Nanobody mutations at the surface of Rpo3

A glutamate on a strand of the target meets three nanobody side chains at once in the starting design: an arginine, a tryptophan and a tyrosine. Nearby, the nanobody's CDR3 loop pairs backbone to backbone with another strand. The target is DNA-directed RNA polymerase subunit Rpo3 from Pyrobaculum islandicum. All structures and binding effects described here are computed predictions, not laboratory measurements.

Target sequence: MPKATIVEKTPLFLKAVIEGAYPSLVNSIRRVIISELPVMAIDYVVIVSNTSVMYDEMLAHRLGLVPLTTPLQALPPIEDCETGLVDPSECTVRLMLQINAESDKIVYSGDLVSERPDVVPVYKDIPIVKLVKGQSIILEAYAKLGRAKEHAKWQAALASYYYYPRIKVLDEKCKEECKDICKELTNPFECTFNKAWTCRDICGDRLIVEWDRYKYVFWVESFGNYDVETALREAFRILKKKFSDFITTLTQKAGSLVETKV

Starting nanobody: QVQLVETGGGLVQPGGSLRLSCTASGFTFSDYAMNWVRQAPGKGLEWLSRISGSGGSTIYADSVKGRFTISRDNAKNTLYLQMNSLQPDDTAVYFCARTTTREWSKTIITVMYYDYWGQGTQVTVSS

A model of the two together, with the target as the first chain:
Amino acid sequence: MPKATIVEKTPLFLKAVIEGAYPSLVNSIRRVIISELPVMAIDYVVIVSNTSVMYDEMLAHRLGLVPLTTPLQALPPIEDCETGLVDPSECTVRLMLQINAESDKIVYSGDLVSERPDVVPVYKDIPIVKLVKGQSIILEAYAKLGRAKEHAKWQAALASYYYYPRIKVLDEKCKEECKDICKELTNPFECTFNKAWTCRDICGDRLIVEWDRYKYVFWVESFGNYDVETALREAFRILKKKFSDFITTLTQKAGSLVETKV
Amino acid sequence: QVQLVETGGGLVQPGGSLRLSCTASGFTFSDYAMNWVRQAPGKGLEWLSRISGSGGSTIYADSVKGRFTISRDNAKNTLYLQMNSLQPDDTAVYFCARTTTREWSKTIITVMYYDYWGQGTQVTVSS
Repeated sequence: MPKATIVEKTPLFLKAVIEGAYPSLVNSIRRVIISELPVMAIDYVVIVSNTSVMYDEMLAHRLGLVPLTTPLQALPPIEDCETGLVDPSECTVRLMLQINAESDKIVYSGDLVSERPDVVPVYKDIPIVKLVKGQSIILEAYAKLGRAKEHAKWQAALASYYYYPRIKVLDEKCKEECKDICKELTNPFECTFNKAWTCRDICGDRLIVEWDRYKYVFWVESFGNYDVETALREAFRILKKKFSDFITTLTQKAGSLVETKV
Repeated sequence: QVQLVETGGGLVQPGGSLRLSCTASGFTFSDYAMNWVRQAPGKGLEWLSRISGSGGSTIYADSVKGRFTISRDNAKNTLYLQMNSLQPDDTAVYFCARTTTREWSKTIITVMYYDYWGQGTQVTVSS
């Protein structure tokens, strides 16, 4: 029975000890978090006017990297958008940038005006471009749900894990010899598995590194599109759906083969 | 040759209505999203509204939402803007513009443009 013990939790970060899980399960959750979580990101722009010093494609690229808040519960599931079960307009959010500089100014991410108040820049103070008097930027930006596996602009979170190290220090001199790598040799949250082995290389037999194949330190960091709890719930929902779809496919094909033989 | 021609501008009293038309030629009209954009005296461009190629999807700027209605008749190759409750600050040259379908490259963001514009029609709202 897998067991999780929370070590640290903020709205955007979680660290936990996971026990009693195969590496394949832990890595499956990590990969879903890194590559398959849906977020809103600007996907295309329609340039009406750009007389700034930044060429159109660079301007569009910077806008595409602006993180947007993503109210997963208020948006259709990304699967329904991809299959056409919902109107495409429900899966797309328009943001408008209309600036005519009457004096020198910096255009910020917060200058984007969203048609949805719940899909807005996470940070309003990201500088996009400087305009001088008389310059303008007028464009439509269209955001849609996507996944990092399609493109990195849809990255929602980072996640990783390492084996939980248990360290025995047989010679207290190792603490000083390794203090640039691990300040606290016996703290598994500071002296990570790889750092412990680096210290083992320095100290030799004076340091013993032990671990359990089924015990891990797991962490997640959200980029702010939504909090880490939402990210984890969505990751498990995605994983459960993968299993459910696989079972449905096998059951339908098996039933079809039996019926055809009749 | 692609050509867009706006008509229907003129002088109107505050609170009045006008219907602008944009006749398109030289391309398959129903394949393209179309837009209305205006430019008030001494000011920059202001995007107003967009309609999809089929006419099934419309979008409006907050400044005109509820007062203006974009529509199209693909059989007549004509784009319309019905403007109601006009006020003096609606005084501008009104342009129709076609959204390009051209994608530049396989970058992180697709860039598109308004590739053809009409010459504009003047709307003046004055008592």

Numbering is sequential along each chain and follows no antibody scheme. Each step mutates the running best, initially the starting nanobody, and is compared with it.

1. What does T110F, in CDR3, do to the interface? Result: It is predicted to be damaging and is not kept. Binder Thr110 forms backbone hydrogen bonds with target Asp43 and Val45 and rests against Tyr44. With phenylalanine the nanobody cannot be placed reliably, so there are no new contacts to compare. A rigid ring may be hard to fit beside the paired strands.

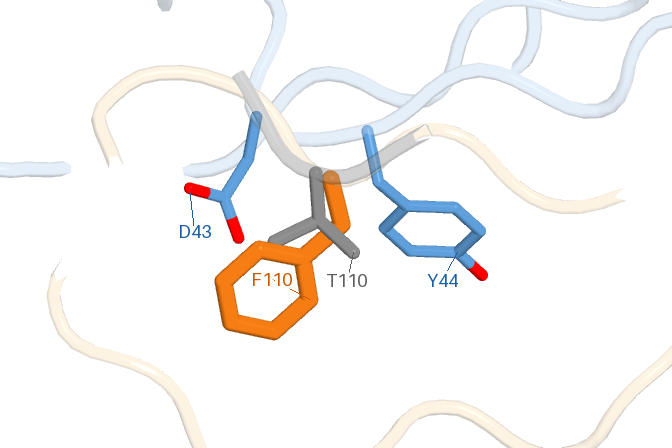
T110F beside target Asp43 and Tyr44, with the old side chain in gray, the new one in orange and target residues in blue. These views use one predicted model apiece and draw its polar contacts as dashes; the description keeps to bonds found in a majority of the models.

2. How does T110K fare at the same position? Result: The modelled interface improves, and this becomes the running best. Lysine keeps threonine's contacts and adds a salt bridge to target Asp43. A flexible, positive side chain plausibly suits this acidic neighbor. The gain comes although binder Trp47 loses its hydrogen bond to target Glu140, and binder Ile108 loses its contact with target His61 and its backbone hydrogen bond to Lys153.

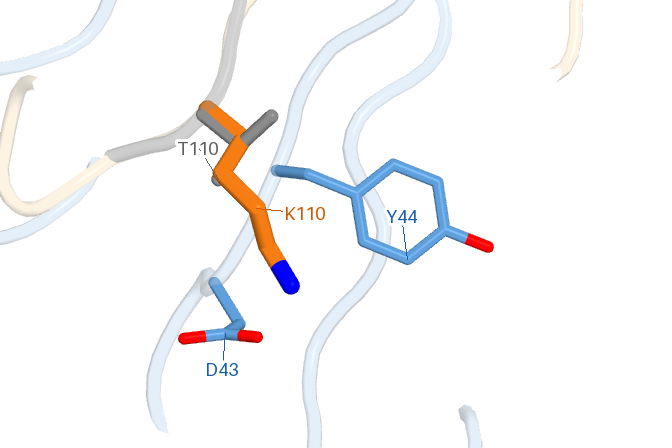
T110K with target Asp43 and Tyr44.

3. What follows from T107N, earlier in CDR3? Result: It is predicted to be tolerated, with no gain, so Thr107 stays. Both side chains only graze target Glu57, which probably leaves little to choose between them. A new contact between binder Ile109 and target His61 brings no evident benefit.

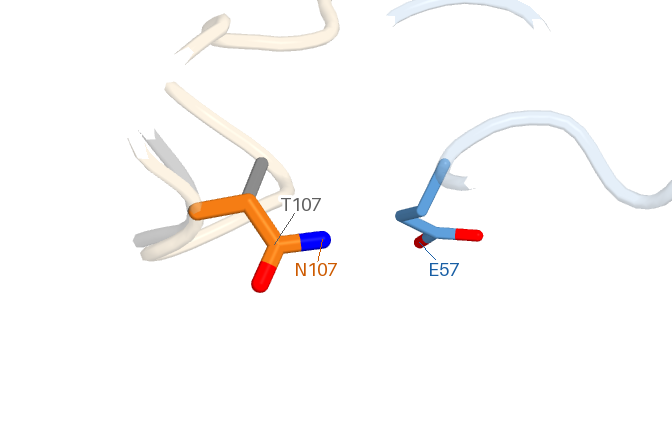
T107N near target Glu57.

4. Does I108Q, in CDR3, change predicted binding? Result: It is expected neither to help nor to hurt, and is set aside. Like isoleucine, glutamine lies against His151 in a target loop. The backbone hydrogen bond to target Lys153 returns and binder Ile109 reaches target Ile42, but these additions appear insufficient to matter.

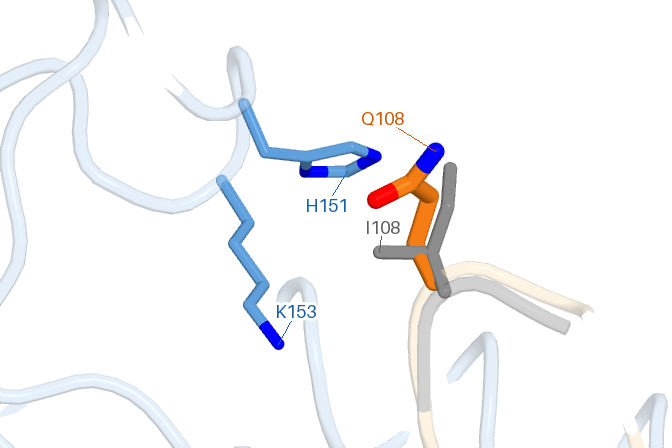
I108Q with target His151 and Lys153.

5. What about I108H? Result: It is predicted to be slightly advantageous and is carried forward. Where isoleucine touches only target His151, histidine lies against His61, His151 and Lys153, with a hydrogen bond to His151 and a backbone one to Lys153. Binder Ile109 also gains contact with target Asp43. Since glutamine makes the Lys153 bond too, the small benefit more likely comes from fitting a polar ring among the target's histidines.

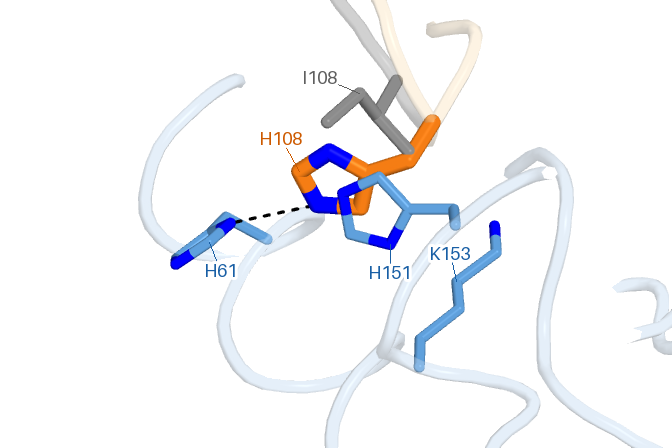
I108H with target His61, His151 and Lys153.

6. How does the interface respond to V111A, in the paired stretch of CDR3? Result: The modelled interface deteriorates sharply, and the running best stands. Binder Val111 touches both Val45 on the target strand and Glu57 on a target helix. The alanine variant yields no dependable binding arrangement, perhaps because a lone methyl group leaves the space between them unfilled.

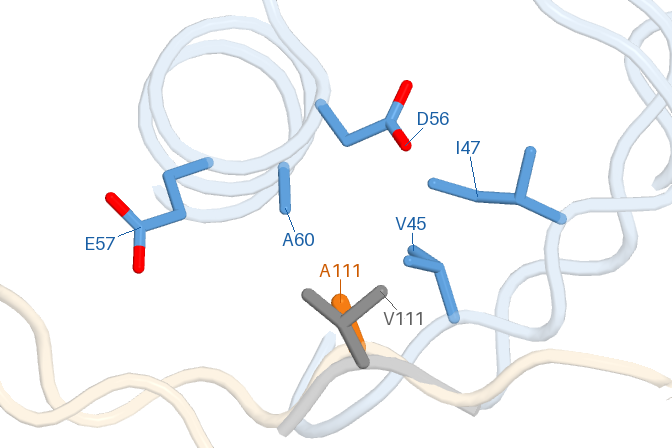
V111A among target Val45, Ile47, Asp56, Glu57 and Ala60.

7. What happens with V111F? Result: It is expected to hurt badly and is dropped. Valine's contacts with target Val45 and Glu57 again give way to a complex that cannot be modelled with confidence. Taken with alanine, this suggests a space that needs filling but cannot take an aromatic ring.

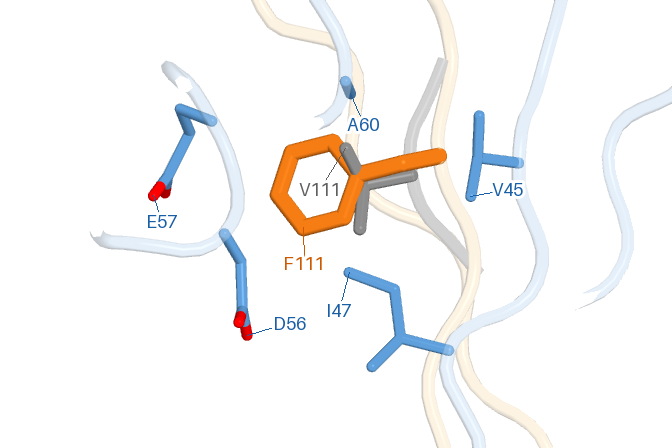
V111F among target Val45, Ile47, Asp56, Glu57 and Ala60.

8. What is the effect of V111I? Result: It is predicted to be advantageous and joins the running best. Isoleucine retains target Val45 and Glu57 and also reaches Ile47, Asp56 and Ala60, although binder Arg50 loses its packing against target Glu140. One extra carbon on a similarly branched side chain seems to fill the gap between strand and helix without crowding it.

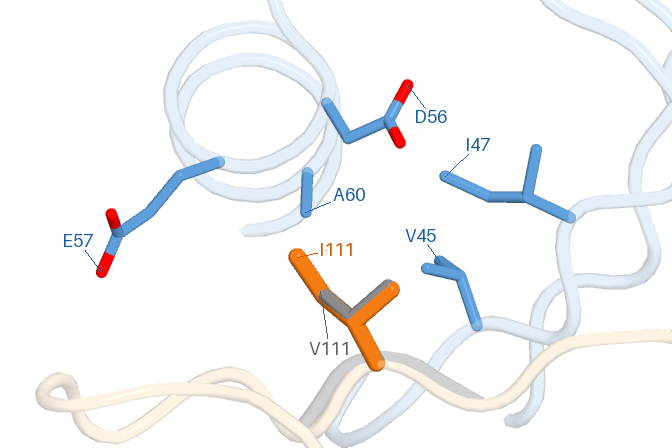
V111I among target Val45, Ile47, Asp56, Glu57 and Ala60.

9. In CDR2, how does I59S fare? Result: The modelled interface holds about level, so the mutation is not adopted. Isoleucine leans on target Arg94, whereas serine scarcely reaches it, and binder Trp47 loses that contact too. Meanwhile, binder Arg50 and Trp104 settle against target Glu140 and Glu57, respectively. Either isoleucine contributes little or these shifts offset its loss.

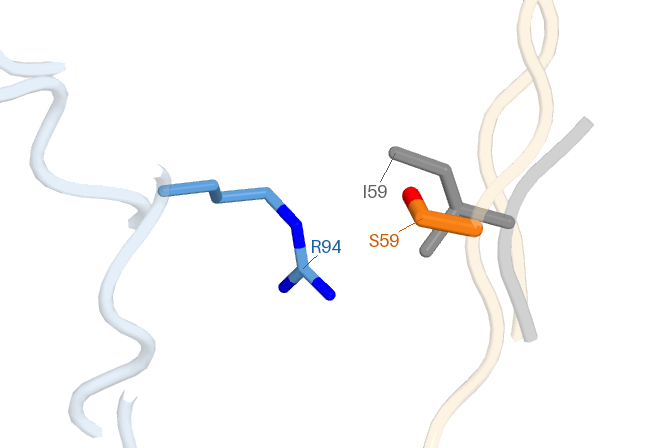
I59S beside target Arg94.

10. What does Y114W do, late in CDR3? Result: It is predicted to be severely damaging, and Tyr114 stays. Tyrosine covers target Val46 and Val48 and hydrogen-bonds to Glu140, while tryptophan keeps only Val48. New contacts from binder Lys106 and His108 to the target helix do not compensate, and binder Trp47 parts from target Arg94. The site appears to suit a ring over the valines with a hydroxyl aimed at the glutamate.

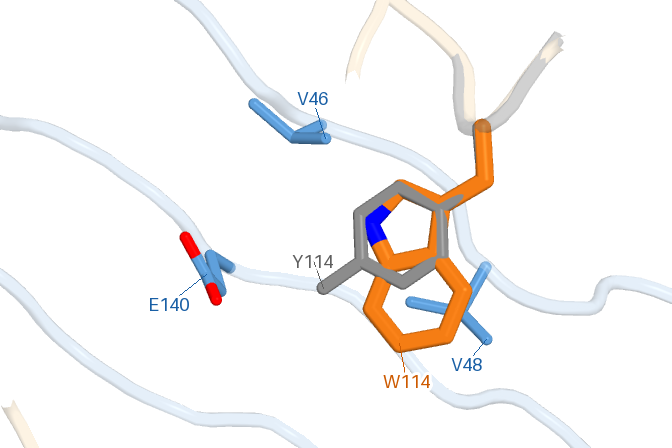
Y114W with target Val46, Val48 and Glu140.

11. Back in CDR2, what comes of I59W? Result: It is expected to help, and it gives a new running best. Isoleucine meets only target Arg94, but tryptophan spreads across Arg94, Leu95, Met96 and Glu140. Binder Ser57 and the Thr58 backbone gain hydrogen bonds to target Arg94, which loses contact with binder Trp47. The broad ring probably covers strand surface that neither isoleucine nor serine can reach.

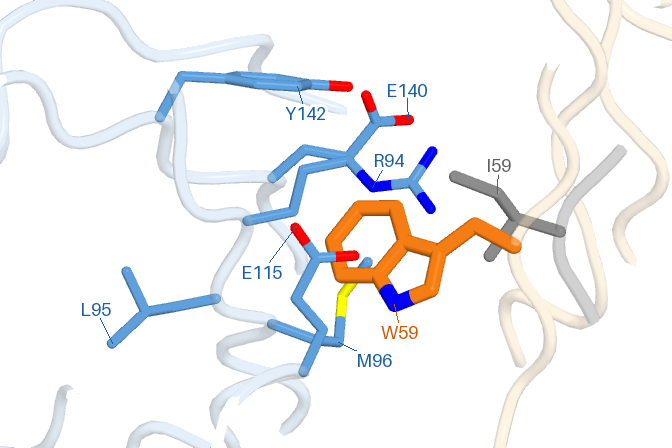
I59W with target Arg94, Leu95, Met96, Glu115, Glu140 and Tyr142.

12. Does T107R, in CDR3, make a difference? Result: Predicted binding is essentially unchanged, and threonine is retained. Thr107 has no consistent partner in the running best, while arginine reaches target His61. Elsewhere one packing contact appears and others vanish, including that of binder Ile111 with target Ile47. As with asparagine, the position seems peripheral.

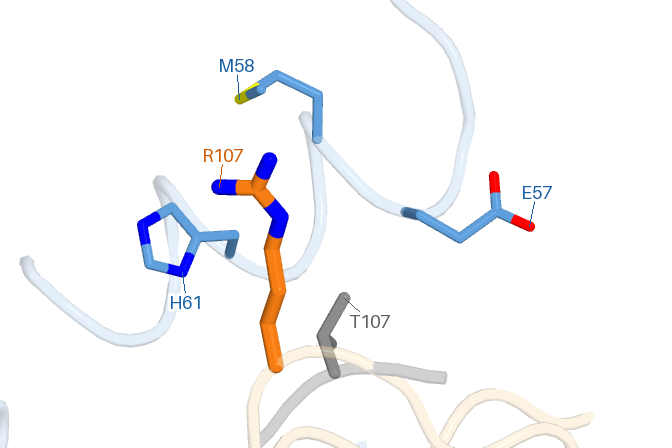
T107R near target Glu57, Met58 and His61.

13. How does I109W, also in CDR3, compare? Result: It is predicted to be tolerated but no better, so the running best stands. Tryptophan keeps isoleucine's contacts with target Asp43, Ala60 and Lys153, adds Gly64 and His61, and hydrogen-bonds to the latter. However, binder Lys110 loses its backbone bond to target Asp43, and binder Ile111 loses target Ile47. The added surface may be paid for by poorer seating of the loop.

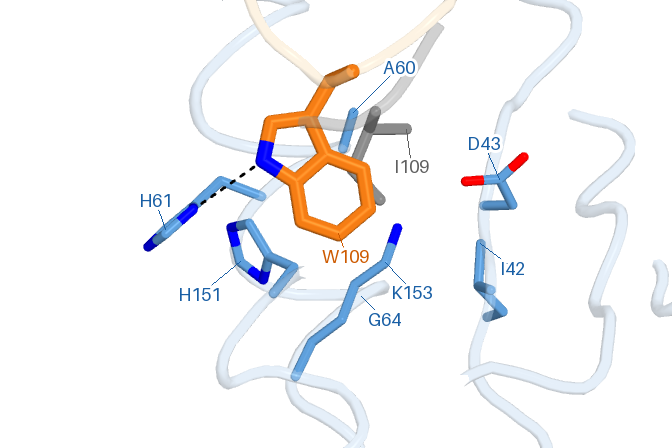
I109W with target Asp43, Ala60, His61, Gly64 and Lys153.

14. What is the effect of R50K, in CDR2? Result: The modelled interface neither improves nor deteriorates, and Arg50 stays. Lysine preserves the packing and salt bridge with target Glu140 but lacks arginine's hydrogen bond to Tyr142. Binder Ser57 and Thr58 lose their bonds to target Arg94, binder Trp59 trades target Leu95 for a hydrogen bond to Glu115, and binder Lys110 regains a salt bridge to target Asp43 that had lapsed. Keeping the positive charge may be enough here.

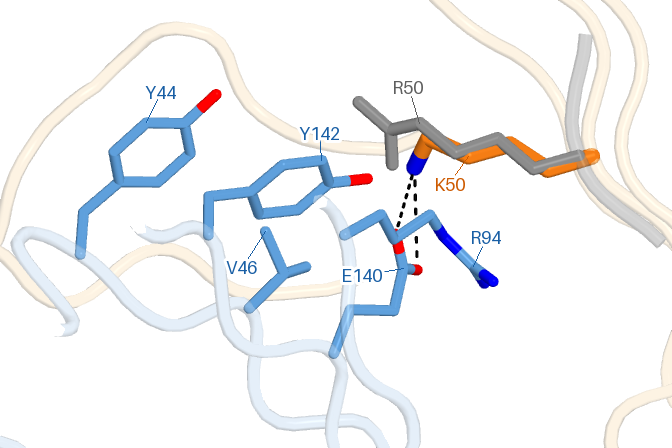
R50K with target Tyr44, Val46, Arg94, Glu140 and Tyr142.

The best design overall comes from step 11 and carries I59W, I108H, T110K and V111I. Its interface is modelled with confidence and is predicted to be far better than the starting one.

Final nanobody: QVQLVETGGGLVQPGGSLRLSCTASGFTFSDYAMNWVRQAPGKGLEWLSRISGSGGSTWYADSVKGRFTISRDNAKNTLYLQMNSLQPDDTAVYFCARTTTREWSKTHIKIMYYDYWGQGTQVTVSS

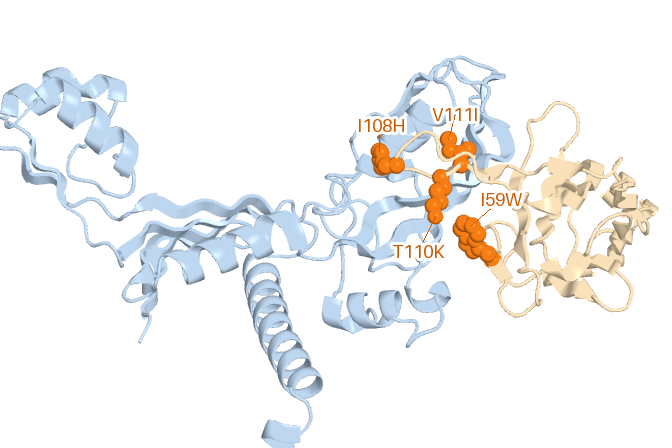
The final complex, with the target in pale blue, the binder in pale orange and side chains that differ from the start as orange spheres.

The predictions favor a binder whose residues 110 and 112 pair through their backbones with the target strand from Asp43 to Ile47, with binder Tyr113 bonding to target Asp56. Along this stretch they prefer lysine at binder position 110, beside the target's acidic Asp43, and a medium, branched isoleucine at 111, between strand and helix. Histidine at binder position 108 adds a little. Around target Glu140 they favor tyrosine at binder position 114 and a broad tryptophan at 59, while either arginine or lysine serves at 50.

In the binder, the predictions weigh against phenylalanine at 110 and strongly against alanine or phenylalanine at 111 and tryptophan at 114. The larger side chains tried at 107 and 109 are accepted but bring no expected gain.